# Minibinder mutations against a Hymenobacter GrpB family protein

The target is a GrpB family protein from *Hymenobacter*. Its site combines a largely nonpolar helical surface with a neighbouring strand and surrounding loops.

Target sequence: MHESNPHWAADFQALARVLSSALDGLKVAIAHVGSTAVPGLAAKPIIDLDLAYAPAVPWAALPAALTPLGYVHVGDQGLAGREVFKRPGGGPPHPVLDRIVHHLYACPANGAEYQRHVQFRDFLRHDEPTRRRYEALKRQLAAEARQDAKRYAALKQVRARAFVAEVLEQAQRQRGGPAPRGTGQPLTP

Starting minibinder, 84 residues: SDMSEEELEELKEEIKELLAEVQAMIQKLLKMFKRLERAKDAGEPDPKLQRKFKKLLKKYKKVDAKYLKKLRKYNIATGDDDPQ

At the start, binder helix 1 lies along the target helix bearing Ala60, Pro63 and Ala64. Helix 2 meets target Trp59 and the strand from His73 to Gly75, while the binder's C-terminal loop reaches target Lys86 and Lys150. Every structure and every change in binding here comes from computation, not experiment. Each round mutates the incumbent, the best design so far, and is judged against it.

## Round 1: Y67R

Binder Tyr67, on helix 2, only grazes target Val72, His73 and Val74. Replacing it with arginine is predicted to be strongly beneficial, and Y67R is carried forward. Arg67 donates a hydrogen bond to the backbone of target His73. Its long, flexible side chain probably reaches a polar group on the strand that the tyrosine ring could not engage.

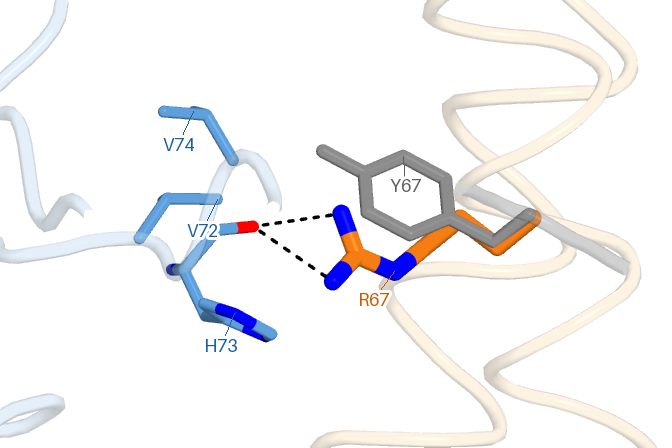
Y67R beside target Val72, His73 and Val74, with the old side chain gray, the new one orange and target residues blue. Here and below, any dashes link polar atoms that lie close in one sampled model; only those that persist from model to model count as bonds in the text.

## Round 2: F33V/D82W

Binder Phe33, on helix 1, rests against target Leu26 and Pro58, and Asp82 in the binder's loop forms a salt bridge with target Lys86. The pair is predicted to be neutral, so the incumbent stays.

Neither new side chain holds on to the target, and the binder shifts. Helix 1 loses contacts with target Ala60, Ala61 and Ala64, while binder Asp81 gains a backbone hydrogen bond to target Lys86 and binder Pro83 meets target Val74 and Pro88. These gains may offset the losses.

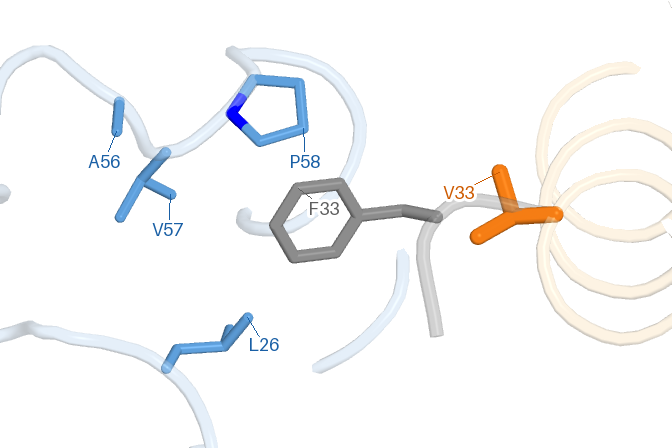
F33V with target Leu26, Ala56, Val57 and Pro58.

## Round 3: Q27R

On helix 1, binder Gln27 hydrogen-bonds to the backbone of target Ala64. The arginine variant scores below the incumbent. Arg27 finds no lasting partner, which suggests that glutamine's length suits this backbone site better, although both residues can donate hydrogen bonds.

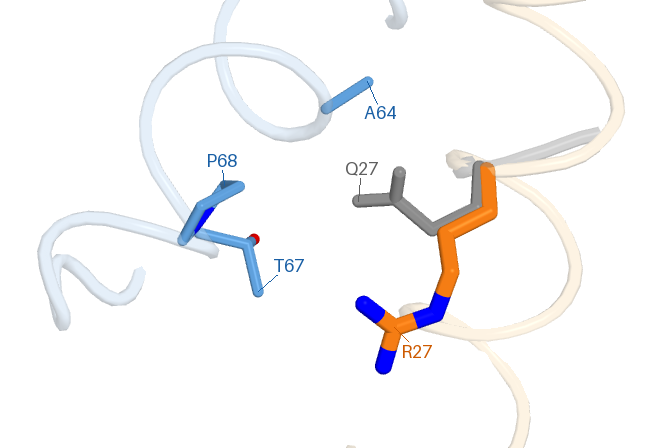
Q27R near target Ala64, Thr67 and Pro68.

## Round 4: L71K/D82S

Binder Leu71, on helix 2, sits against target Val74, and binder Asp82 pairs with target Lys86. This variant underperforms in silico by a wide margin. Lys71 still lies against the valine, but Ser82 disengages. The cost could come from a charge beside a nonpolar residue, from the lost salt bridge, or from both.

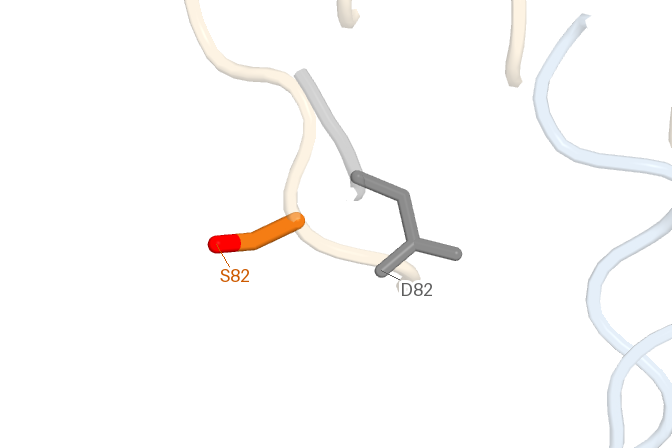
D82S, with the old binder laid onto the new pose and no target residue close enough to draw.

## Round 5: F33Y/L68S

Binder Phe33 contacts target Leu26 and Pro58, while Leu68 on helix 2 covers target His73, Val74 and Gly75. Together the mutations are predicted to be strongly deleterious. The variant cannot be placed reliably on the target, so its contacts are unknown. Trading leucine for a small polar residue is the more drastic change, but this round cannot separate the two.

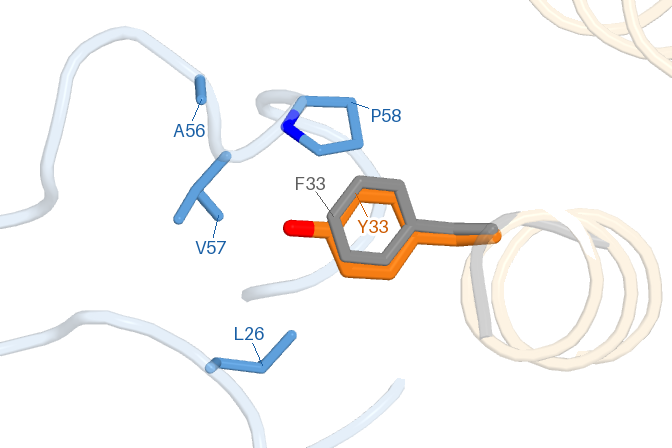
F33Y, with the variant laid onto the earlier design's pose beside target Leu26, Ala56, Val57 and Pro58.

## Round 6: Q23M/F33Q

Both positions are on helix 1, where Gln23 leans on target Thr67 and Phe33 on target Leu26 and Pro58. The result scores far below the incumbent.

Met23 keeps the threonine contact, but Gln33 only skims the proline. Binder Gln27, Leu29 and Leu30 also lose their respective contacts with target Ala64, Ala60 and Ala61. A polar amide in place of the ring may loosen the helix, though the methionine could contribute.

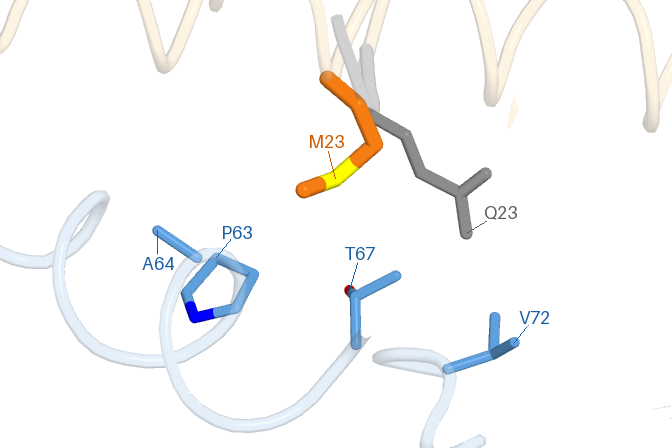
Q23M among target Pro63, Ala64, Thr67 and Val72.

## Round 7: F33W/L71I

These mutations enlarge binder Phe33, which touches target Leu26 and Pro58, and reshape binder Leu71, which touches target Val74. The variant scores about level with the incumbent and is not adopted. Trp33 retains only the proline, and Ile71 brushes target His73 and Val74. Contact is thinner, but keeping both positions hydrophobic may be enough.

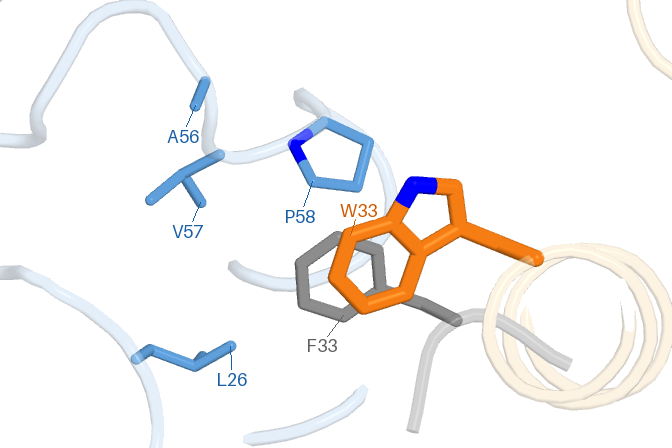
F33W beside target Leu26, Ala56, Val57 and Pro58.

## Round 8: I26T/F33Y

Binder Ile26, on helix 1, lies over target Pro63 and Ala64, and binder Phe33 over target Leu26 and Pro58. In silico the pair greatly outperforms the incumbent, and both mutations are carried forward with Y67R.

Thr26 now meets target Ala60 and Ala64, while Tyr33 keeps the partners that phenylalanine had. Threonine is branched like isoleucine but smaller, and may fit more comfortably against this alanine-rich surface. This round alone cannot assign the credit.

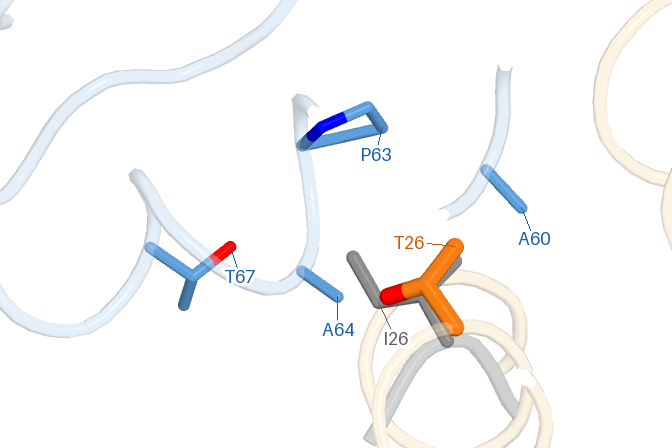
I26T with target Ala60, Pro63, Ala64 and Thr67.

## Round 9: Y33F

This reversion removes the hydroxyl from binder Tyr33, whose ring contacts target Leu26 and Pro58. It is predicted to be neutral, and the incumbent keeps tyrosine. Phe33 touches the same residues, so the hydroxyl appears dispensable. That points to I26T as the source of the gain in round 8, and makes L68S the likelier cause of the loss in round 5.

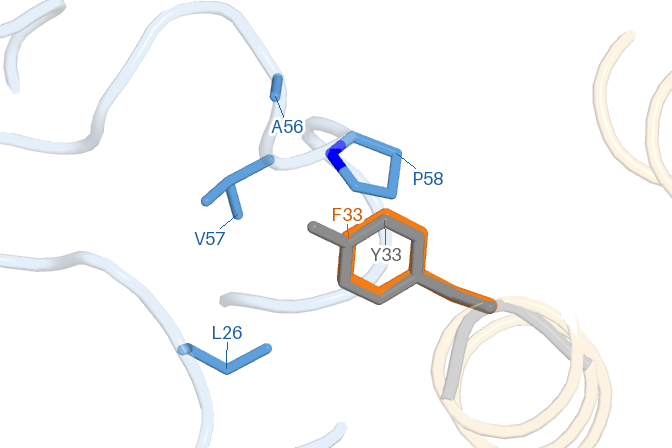
Y33F next to target Leu26, Ala56, Val57 and Pro58.

## Round 10: Q23F

Binder Gln23 rests on target Thr67. With phenylalanine there, the design underperforms in silico. The ring reaches target Pro68 as well as Thr67, but binder Gly79 loses its backbone hydrogen bond to target Lys150. The added bulk may nudge the binder enough to disturb its loop.

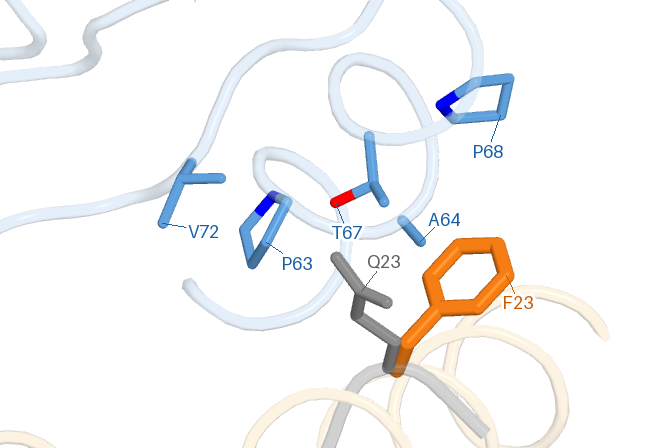
Q23F among target Pro63, Ala64, Thr67, Pro68 and Val72.

## Round 11: Q23I/L57P

Binder Gln23 contacts target Thr67, and Leu57 on helix 2 makes only glancing contact with target Ala60. The combination is predicted to be deleterious. Ile23 preserves the threonine contact, while Pro57 does not engage the target. Proline lacks the backbone NH that a helix relies on and may distort helix 2, though its effect is not isolated.

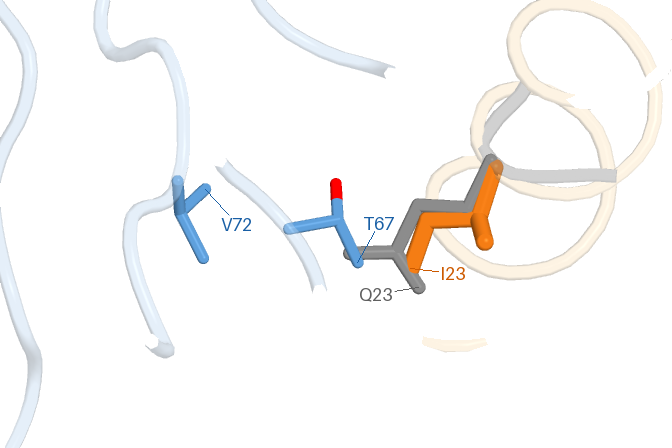
Q23I with target Thr67 and Val72.

## Round 12: L30S/D82E

Binder Leu30, on helix 1, nestles among target Leu26, Ala61, Ala64 and Ala65. Binder Asp82 now only brushes target Gln77 and Ala153. The variant scores below the incumbent.

Ser30 just reaches target Ala64 and Glu82 grazes target Lys150, while binder Thr26 adds contact with target Pro63. Vacating the nonpolar patch under the leucine is the likeliest cost, although the loop mutation may share in it.

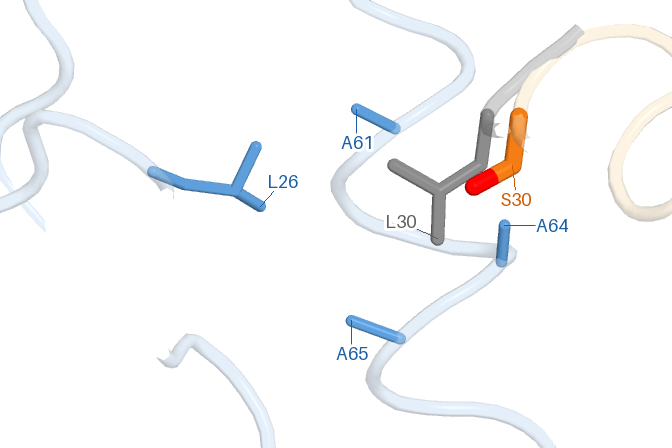
L30S with target Leu26, Ala61, Ala64 and Ala65.

## Round 13: D64H

On helix 2, binder Asp64 lightly touches target His73. Histidine here is predicted to be strongly deleterious. The new ring lies against target His73 and hydrogen-bonds to it, but binder Leu68 loses its own contact with that residue. The histidine may displace a more valuable interaction, or the aspartate's charge may matter in a way the contacts do not show.

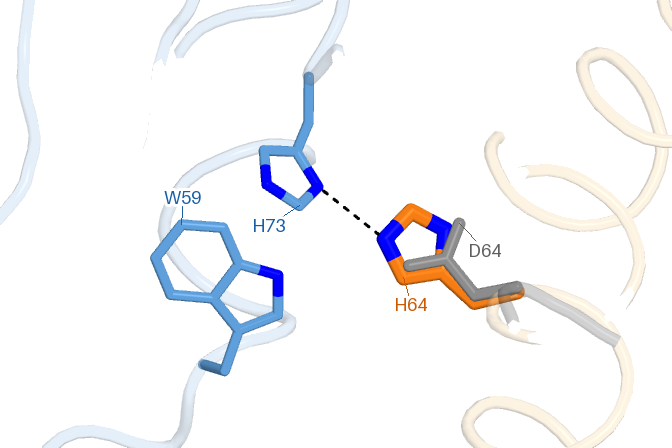
D64H near target Trp59 and His73.

## Round 14: L68A

Binder Leu68 spans target His73, Val74 and Gly75. Trimmed to alanine, it gives a design that scores far below the incumbent. Ala68 falls short of the strand, and the hydrogen bond from binder Gly79 to target Lys150 disappears too. This single mutation suggests that leucine's nonpolar bulk anchors helix 2, in agreement with round 5.

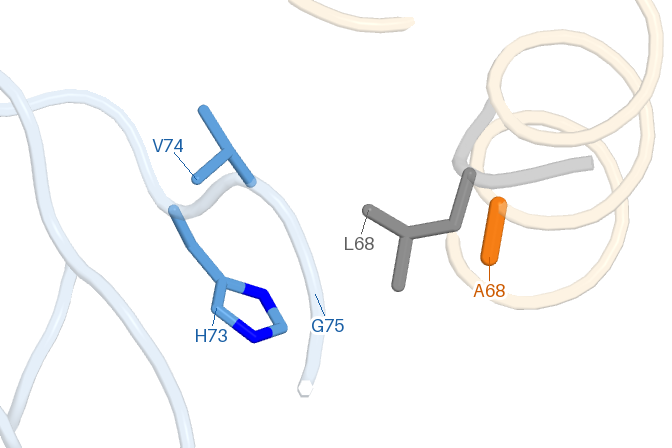
L68A facing target His73, Val74 and Gly75.

## Round 15: Q84N

The binder's C-terminal Gln84 has marginal contact with target His103, Tyr105, Ala153 and Gln157. Shortening it is predicted to be neutral, leaving the incumbent in place. Asn84 has no persistent partner, so those light contacts probably contribute little.

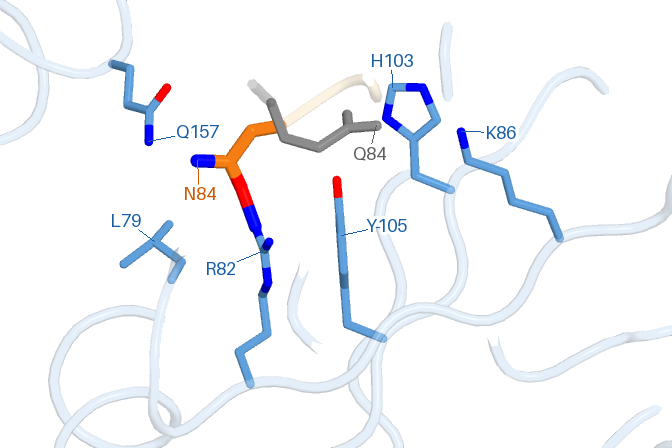
Q84N with target Leu79, Arg82, Lys86, His103, Tyr105 and Gln157.

## Round 16: L30S/R67E

Binder Leu30 fills the patch formed by target Leu26, Ala61, Ala64 and Ala65, and binder Arg67 bonds to the backbone of target His73. The double mutant underperforms severely in silico, and no dependable placement on the target emerges. Serine offers little nonpolar surface and glutamate cannot replace arginine as a donor, so both helices plausibly lose a hold at once.

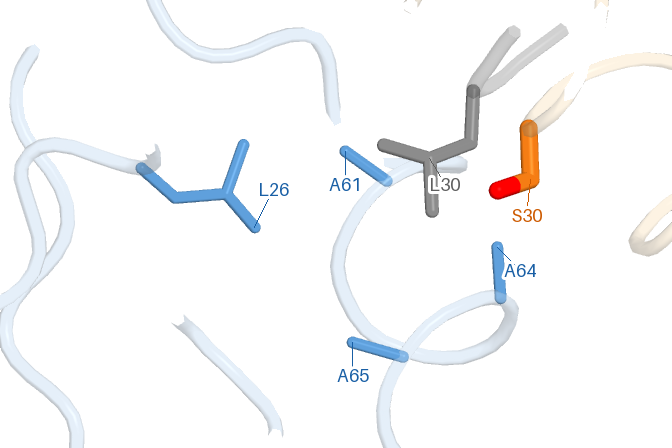
L30S beside target Leu26, Ala61, Ala64 and Ala65.

## Round 17: Q27F/Y60W

Binder Gln27 bonds to the backbone of target Ala64. Tyr60, on helix 2, lies against target Trp59 and Ala60 and hydrogen-bonds to that tryptophan. Mutating both is predicted to be strongly deleterious.

Phe27 disengages, and binder Trp60 touches target Trp59, Ala60 and Pro63 without the hydrogen bond. Binder Thr26 and Leu29 lose target Ala60, and binder Leu68 loses target Gly75. Missing hydrogen bonds and crowding by the larger ring are both plausible causes.

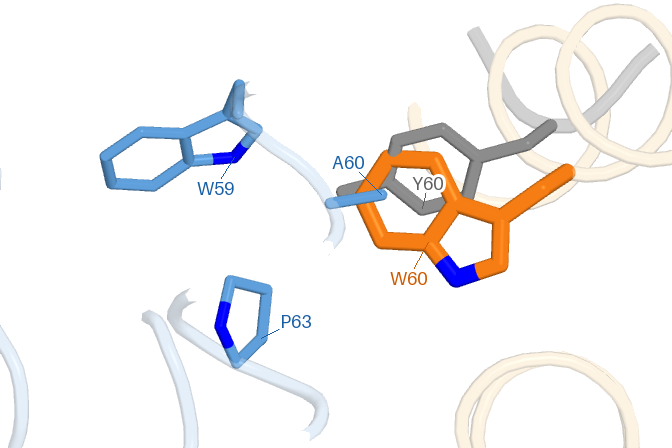
Y60W with target Trp59, Ala60 and Pro63.

## Final design: I26T/F33Y/Y67R

The best design overall is the incumbent from round 8. It scores far above the starting design, and its interface is predicted with confidence.

Final sequence: SDMSEEELEELKEEIKELLAEVQAMTQKLLKMYKRLERAKDAGEPDPKLQRKFKKLLKKYKKVDAKRLKKLRKYNIATGDDDPQ

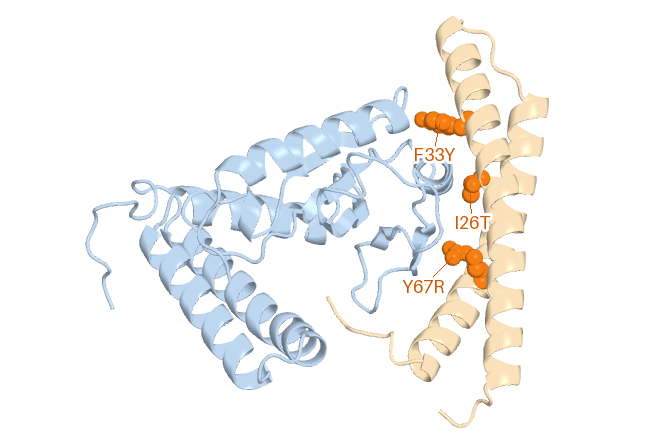
The whole final complex, with the target pale blue, the binder pale orange and the side chains changed by I26T/F33Y/Y67R as orange spheres.

## What this target wants from a binder

Along helix 1, the predictions favor a compact threonine at binder position 26, facing target Ala60 and Ala64, and glutamine at 27 to bond with the target backbone. They also appear to favor leucine at 30 in the adjoining nonpolar patch. At binder position 33, phenylalanine and tyrosine serve about equally against target Leu26 and Pro58. Tryptophan and valine are tolerated there in double mutants, whereas the glutamine-containing variant fares poorly.

Along helix 2, they favor arginine at 67 as a donor to the backbone of target His73, and leucine at 68 to cover the strand. Less direct evidence supports keeping binder Tyr60 against target Trp59 and a hydrophobic residue at binder position 71 against target Val74. The C-terminal side chain seems to matter little.

The predictions argue against shrinking binder Leu68, and against phenylalanine at 23, arginine at 27 or histidine at 64. Serine at 30, proline at 57 and lysine at 71 are suspect, though seen only in pairs. Added contact is no benefit in itself: the modelled interface favors side chains that fit without disturbing the contacts around them.